Interviewer: The target is a glutaredoxin-like domain from Gammaproteobacteria: MGAELILYTREGCHLCEQMQRELVILKDWPEFQLRIVDIDEDPALRERFNEKVPVLTLGEDIICCHRLDRHGLAAALRPD

The starting antibody Fv, numbered sequentially along each chain, is: VH: EVQLQQSGPVLVKPGASVKISCKASGYDFTKHWMHWVRQSNGKSLEWIGRIHPGRSITSYKHNFKDKASLTVDKSSSTAYMELHSLTSEDSAVYYCAREDFDYWGQGTTLTVSS VL: QAVVTQESALTTSPGETVTLTCRSSTGAVADADSWNWVQEKPDHLFTGLIAGKNKRLPGVPARFSGSLIGDKAALTITGAQTEDEAIYFCALRYRLQYVFGGGTKLTVL

Modelled complex:
Amino acid sequence: MGAELILYTREGCHLCEQMQRELVILKDWPEFQLRIVDIDEDPALRERFNEKVPVLTLGEDIICCHRLDRHGLAAALRPD
Amino acid sequence: EVQLQQSGPVLVKPGASVKISCKASGYDFTKHWMHWVRQSNGKSLEWIGRIHPGRSITSYKHNFKDKASLTVDKSSSTAYMELHSLTSEDSAVYYCAREDFDYWGQGTTLTVSS
Amino acid sequence: QAVVTQESALTTSPGETVTLTCRSSTGAVADADSWNWVQEKPDHLFTGLIAGKNKRLPGVPARFSGSLIGDKAALTITGAQTEDEAIYFCALRYRLQYVFGGGTKLTVL
Repeated sequence: MGAELILYTREGCHLCEQMQRELVILKDWPEFQLRIVDIDEDPALRERFNEKVPVLTLGEDIICCHRLDRHGLAAALRPD
Repeated sequence: EVQLQQSGPVLVKPGASVKISCKASGYDFTKHWMHWVRQSNGKSLEWIGRIHPGRSITSYKHNFKDKASLTVDKSSSTAYMELHSLTSEDSAVYYCAREDFDYWGQGTTLTVSS
Repeated sequence: QAVVTQESALTTSPGETVTLTCRSSTGAVADADSWNWVQEKPDHLFTGLIAGKNKRLPGVPARFSGSLIGDKAALTITGAQTEDEAIYFCALRYRLQYVFGGGTKLTVL
């Protein structure tokens, strides 16, 4: 199974919807699972990510905020 | 036509993990969300989470985010739920249900006993 | 965290109209993104009845309808049949999660 990405989002966030759509349509990329999280359901997440959503992570590493960084994501998914 | 066939009953000890399967047939597995729900004796249904098989997009009920892990195998049209660190409070019947809750699996009874 | 409340039990007779309701602790049910109605018959046989608030799912008899009555979601069975004796659950969706009600046991005598 591939890596698990977490996309931190919030209600009414059009950039969040856009990043999710861009991730879903990626072609010829390494396999990954995408977990969607609403930061307003967890006070710690709200405090950490408030105005930064969408935030895309792999493990503890932040890959990008606000807009999808395809190069950063590709580097993060590469074995080595 | 649409059928969801779940794996058989499981008896395990506390602290164990278990993986429950849900094999779908009669529709395009990759085009519909799959939900997981549990029913404890004498209690309402609890929604656990959902997965969209196309890109394995998941979301979980907050209290299940560390208890359950949802995956799919697109080649076999099978959804899986792994349950971790089981306690007796996790004893229940677990169901998969397709988007709109229109079709349900037959249920998988999980018994966690010392 | 929303709590969804349904009547615990209702009794009706064949041919009568019965309405089951579904209420949210957080306020009007209309504030939820959508809701569903699900039927459980004996031996844990679950099937969907209504999705998207009032959309009857394929194969569901026309006597079942979903509506909004005041602050509550409603499932109405117009001309109840003996085979409608079952437990009925509603589920409300709030963005990324679903909350089920406790279920209503409908007896048809």

Designer: All structures and outcomes here come from comparing predicted interfaces, not from measurement.

Interviewer: The first mutant combines heavy I51R and I57F with light R95K and L96W. What happens?

Designer: Heavy Ile51 grazes target Gln33, and heavy Ile57 rests against target Val24 and Ile36. Light Arg95 contacts target Thr9 through Glu11 and Asp38, while light Leu96 covers target Ile36 through Asp38. The combination is predicted to be severely damaging. No reliable pose emerges, and no single edit can be blamed.

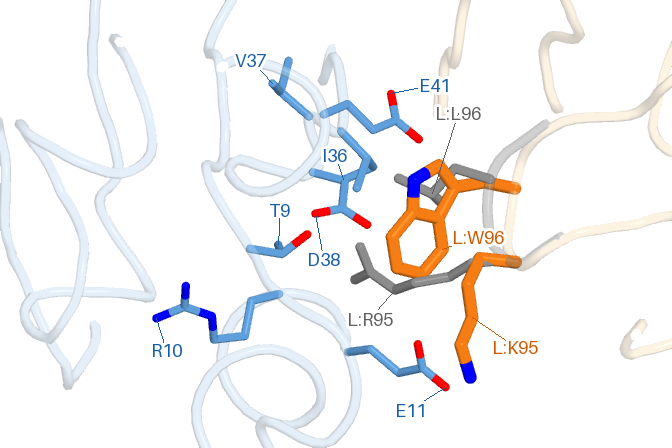
Light R95K and L96W are overlaid on the earlier pose near target Thr9 and Asp38, with old side chains gray, new ones orange and target residues blue. In every panel, a dashed line is a polar contact in that particular model; the discussion ignores those that don't recur across predictions.

Interviewer: What about heavy R55V and T58D with light L96W and Q97Y?

Designer: Heavy Arg55 hydrogen-bonds to the target backbone at Val24 and Leu26, and heavy Thr58 pairs with it at Leu34 and Ile36. Light Leu96 lies further along that strand, and light Gln97 hydrogen-bonds to target Glu41. The modelled interface deteriorates sharply, leaving no dependable contacts to interpret. The starting design stays.

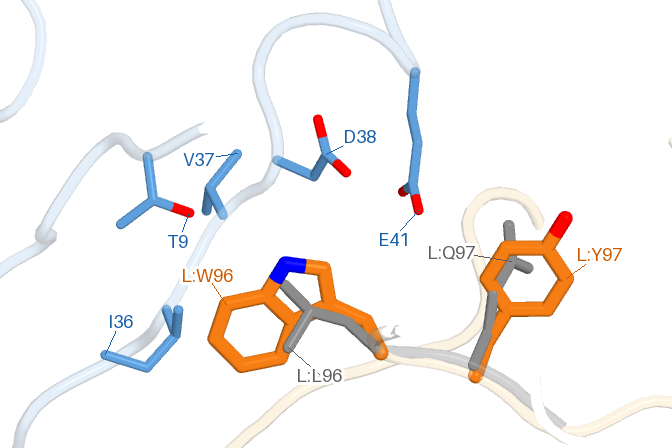
Light L96W and Q97Y are overlaid on the earlier pose near target Val37 and Glu41.

Interviewer: And light R95Y alone?

Designer: The arginine forms a salt bridge with target Asp38, hydrogen-bonds to Thr9 and leans on Arg10 and Glu11. Replacing it is predicted to be advantageous, giving the best design so far. Tyrosine gives up the salt bridge, keeps the other contacts and adds a hydrogen bond to the target's Arg10 backbone. Heavy Lys65 also gains a backbone hydrogen bond to target Arg35. A ring with a polar tip may suit this site better than a flexible charge.

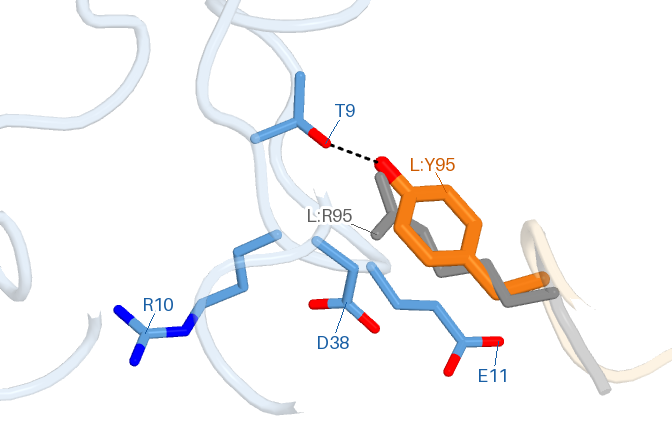
Light R95Y appears among target Thr9, Arg10, Glu11 and Asp38.

Interviewer: With that tyrosine in place, what does heavy S56N do?

Designer: The serine touches target Gln33 and pairs backbone to backbone with Leu34. Asparagine is predicted to be tolerated, with no clear gain, so it is not kept. It adds hydrogen bonds to target Gln33 and the Phe32 backbone, but heavy Arg55 trades target Leu26 and Phe32 for Val24. These changes may cancel.

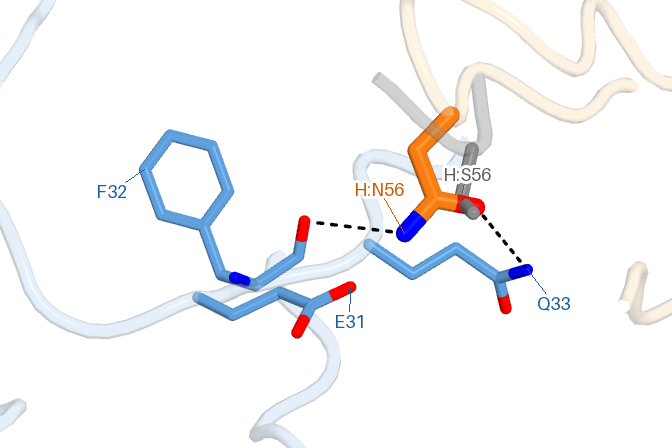
Heavy S56N is shown beside target Phe32 and Gln33.

Interviewer: How does heavy R55Y fare?

Designer: In the best design so far, this arginine hydrogen-bonds to the target's Leu26 backbone and lies against Phe32. The edit is predicted to weaken binding greatly and is dropped. The pose becomes uncertain, so I can only infer that tyrosine lacks the flexible reach and hydrogen-bond donors useful here.

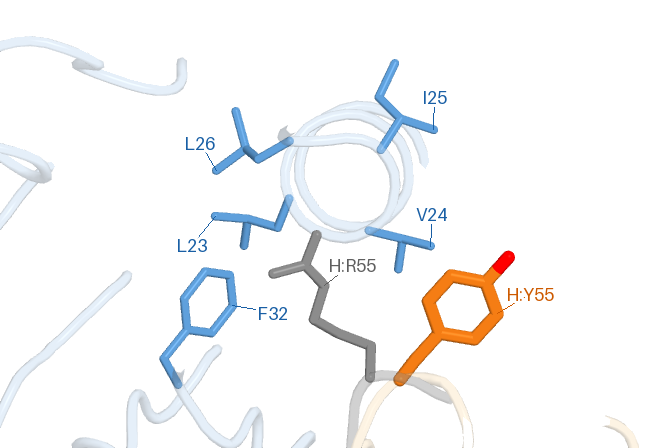
Heavy R55Y is overlaid on the earlier pose near target Leu26 and Phe32.

Interviewer: And heavy T58K?

Designer: The threonine's backbone pairs with target Leu34 and Ile36. With lysine the modelled interface deteriorates, so threonine stays. Lysine preserves the pairing and gains a salt bridge to target Glu4, a hydrogen bond to Gln33 and packing against Gln33 and Arg35. However, heavy Lys65 and Leu70 lose their backbone hydrogen bonds to target Arg35 and Gln33. The long side chain may be competing for its neighbours' partners.

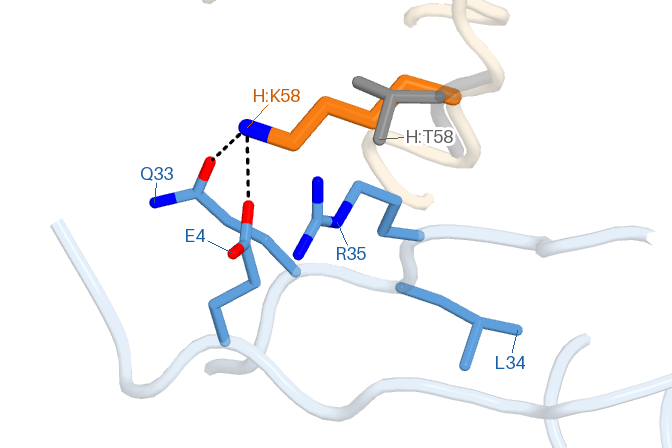
Heavy T58K appears with target Glu4, Gln33 and Arg35.

Interviewer: What about heavy I57L, T58V and S59G with light L96Y?

Designer: All the original residues meet the target strand around Ile36, heavy Ser59 only faintly. This mutant is predicted to be highly damaging and is set aside. It has no trustworthy pose. Glycine might loosen the paired backbone, or tyrosine might crowd the strand, but the effects cannot be separated.

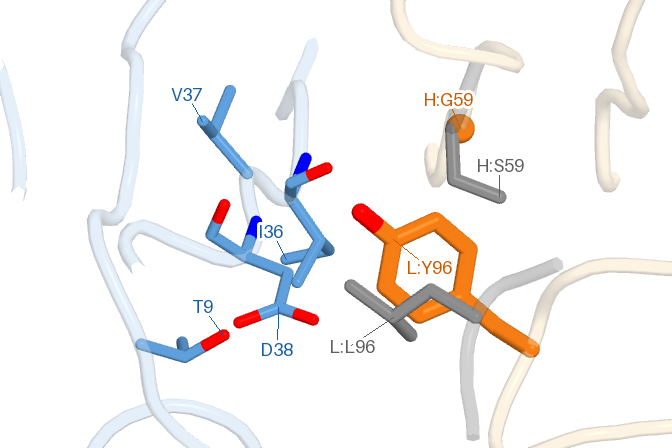
Light L96Y and heavy S59G are overlaid on the earlier pose near target Ile36 and Val37.

Interviewer: What happens with light Y95V?

Designer: The tyrosine hydrogen-bonds to target Thr9 and Arg10 and rests against Glu11 and Asp38. Valine is predicted to weaken binding substantially, so tyrosine remains. The antibody shifts, with valine meeting target Glu11 and Gly12. The heavy chain gains contacts around target Gln20 and Val24 but loses others at Gln33 and Asp42. Valine is probably too short, and lacks the polar tip, to anchor the earlier arrangement.

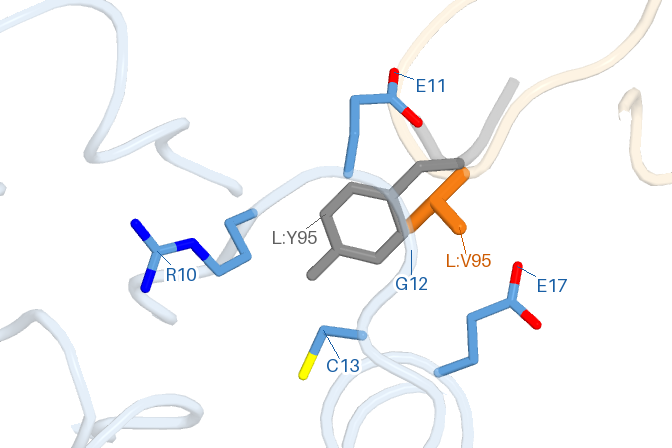
Light Y95V is shown near target Glu11 and Gly12, with the old binder overlaid on the new pose.

Interviewer: And heavy S59I?

Designer: The serine only brushes target Ile36. The modelled interface improves, making this the best design so far. Yet isoleucine also makes scant contact, while heavy Leu70 loses its bond to target Gln33 and light Leu96 leaves target Val37. The contacts do not explain the gain. Perhaps a beta-branched residue favors the extended backbone needed for strand pairing.

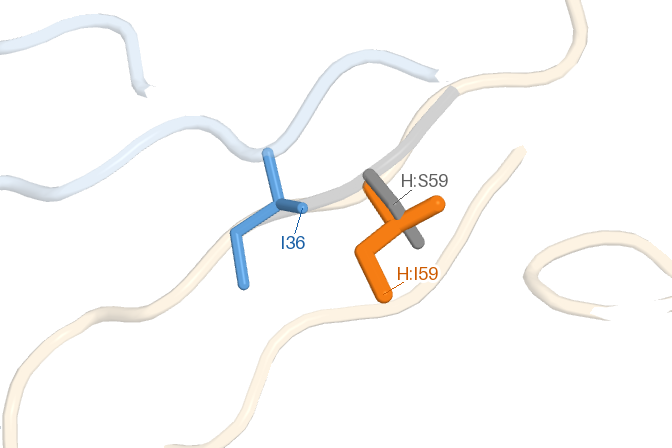
Heavy S59I is shown beside target Ile36.

Interviewer: From there, what about heavy R55T, I57R and I59L with light D33E?

Designer: Heavy Arg55 holds target Leu26 and Phe32, both heavy isoleucines sit by target Ile36, and light Asp33 lies near the similarly charged target Glu11. Together the edits are predicted to be very damaging, and none is kept. No convincing pose remains. Losing the arginine or putting charge against a hydrophobic residue could contribute.

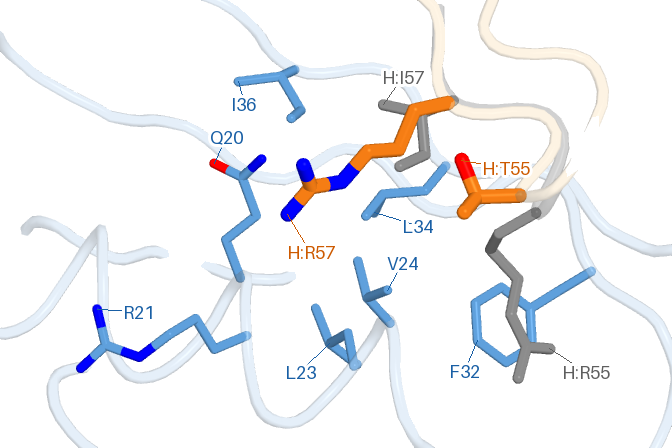
Heavy I57R and R55T are overlaid on the earlier pose near target Val24, Phe32 and Ile36.

Interviewer: What does light Q97D do?

Designer: The glutamine lies against target Glu41. The modelled interface deteriorates steeply, and the edit is discarded. Aspartate puts a negative charge beside that glutamate, and repulsion probably outweighs the heavy chain's new contacts with target Leu34.

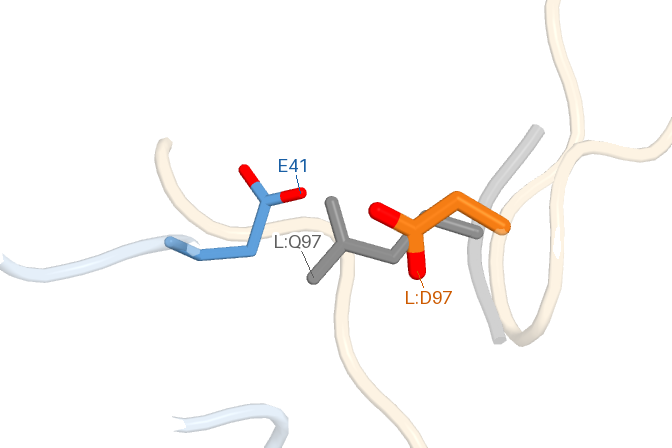
Light Q97D appears beside target Glu41.

Interviewer: And the reversion, light Y95R?

Designer: Tyrosine still contacts target Thr9, Arg10, Glu11 and Asp38. Going back is predicted to weaken binding greatly, so tyrosine stays. Arginine restores the salt bridge to target Asp38 but loses the hydrogen bonds to Thr9 and Arg10. That suggests fitting this loop matters more than pairing charges.

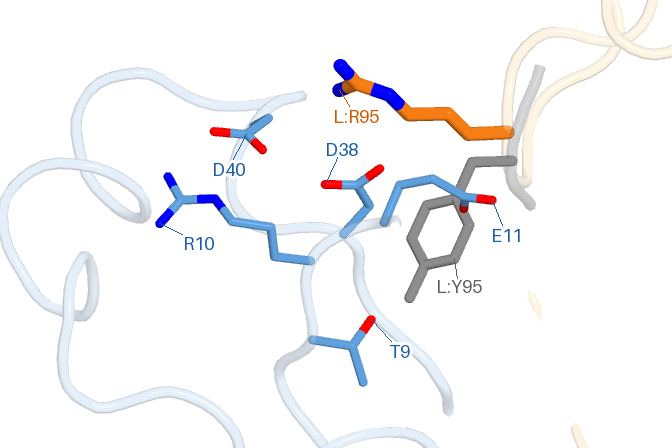
Light Y95R is shown among target Thr9, Arg10, Glu11 and Asp38.

Interviewer: How does heavy S56N fare now that heavy Ile59 is present?

Designer: The serine still meets target Gln33 and Leu34. The modelled interface is essentially unchanged, and the edit is not adopted. Asparagine again adds hydrogen bonds to target Phe32 and Gln33, this time with no loss elsewhere. Those bonds may merely repay the cost of displacing water, which would fit both results.

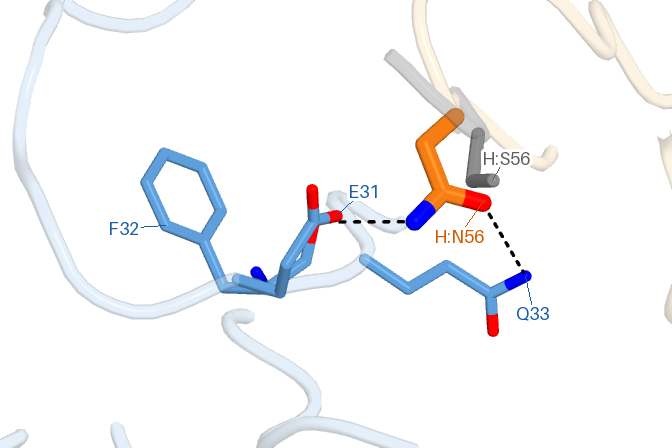
Heavy S56N appears with target Glu31, Phe32 and Gln33.

Interviewer: What about heavy R55I, S56I, I57P and I59V?

Designer: This stretch contacts target Leu26 and the strand from Phe32 to Ile36. The mutant is predicted to be severely damaging and goes no further. Its placement is unreliable. Proline could distort the strand pairing, though heavy Arg55 is also lost.

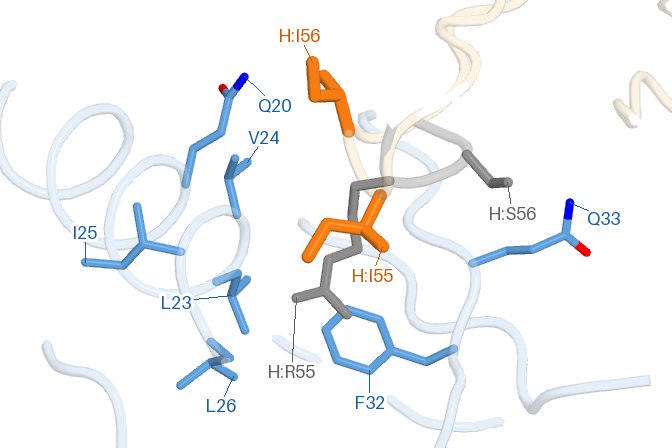
Heavy R55I and S56I are overlaid on the earlier pose near target Leu26, Phe32 and Gln33.

Interviewer: And heavy H32D, S56N and T58V with light D33R?

Designer: Heavy His32 has no consistent target contact, heavy Ser56 and Thr58 pair with the target strand, and light Asp33 faces target Glu11. The combination is predicted to strengthen binding and is carried forward. Light Arg33 forms a salt bridge with target Glu11, replacing a likely repulsion. Heavy Val58 keeps the pairing and nestles against target Gln33 and Arg35, heavy Asn56 makes its familiar hydrogen bonds, and heavy Asp32 remains uninvolved. Heavy Leu70 also regains its bond to target Gln33. Charge matching and compact packing plausibly help, but neither is isolated.

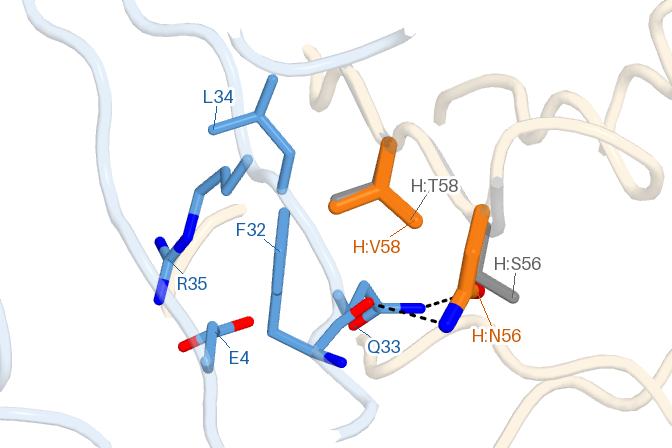
Heavy T58V and S56N are shown along target Phe32 through Arg35.

Interviewer: Which design is best overall?

Designer: That one, with heavy H32D, S56N, T58V and S59I plus light D33R and R95Y. Its predicted pose is confident, and the modelled interface improves greatly over the start. Its sequence is: VH: EVQLQQSGPVLVKPGASVKISCKASGYDFTKDWMHWVRQSNGKSLEWIGRIHPGRNIVIYKHNFKDKASLTVDKSSSTAYMELHSLTSEDSAVYYCAREDFDYWGQGTTLTVSS VL: QAVVTQESALTTSPGETVTLTCRSSTGAVADARSWNWVQEKPDHLFTGLIAGKNKRLPGVPARFSGSLIGDKAALTITGAQTEDEAIYFCALRYYLQYVFGGGTKLTVL

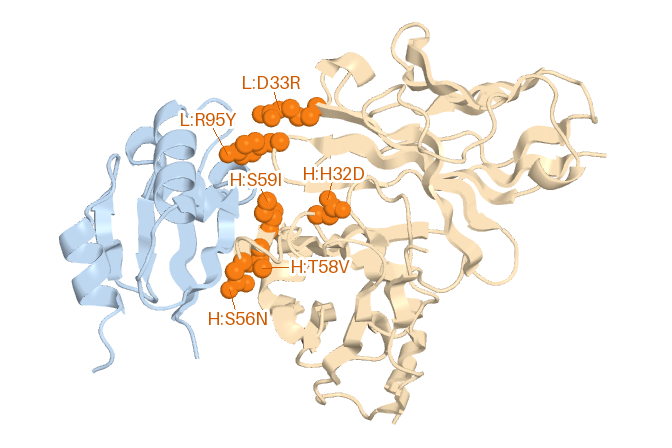
The final complex shows the target in pale blue and the binder in pale orange, with side chains changed from the start as orange spheres.

Interviewer: So what does this target want from a binder?

Designer: The predictions favor a heavy CDR2 whose positions 56 and 58 pair backbone to backbone with target Leu34 and Ile36. On the heavy chain, they favor arginine at 55, serine or asparagine at 56, hydrophobic isoleucine at 57, compact threonine or valine at 58, and isoleucine at 59. On the light chain, they favor tyrosine at 95 against target Thr9 and Arg10, and neutral glutamine at 97 beside target Glu41. Light Leu96 on the strand and light Arg33 opposite target Glu11 also appear suitable, though those positions change only in combinations.

They disfavor tyrosine at heavy 55, lysine at heavy 58, valine or arginine at light 95, and negative charge at light 97. An extra hydrogen bond or salt bridge is not enough by itself to improve the predicted fit, particularly when it displaces existing contacts.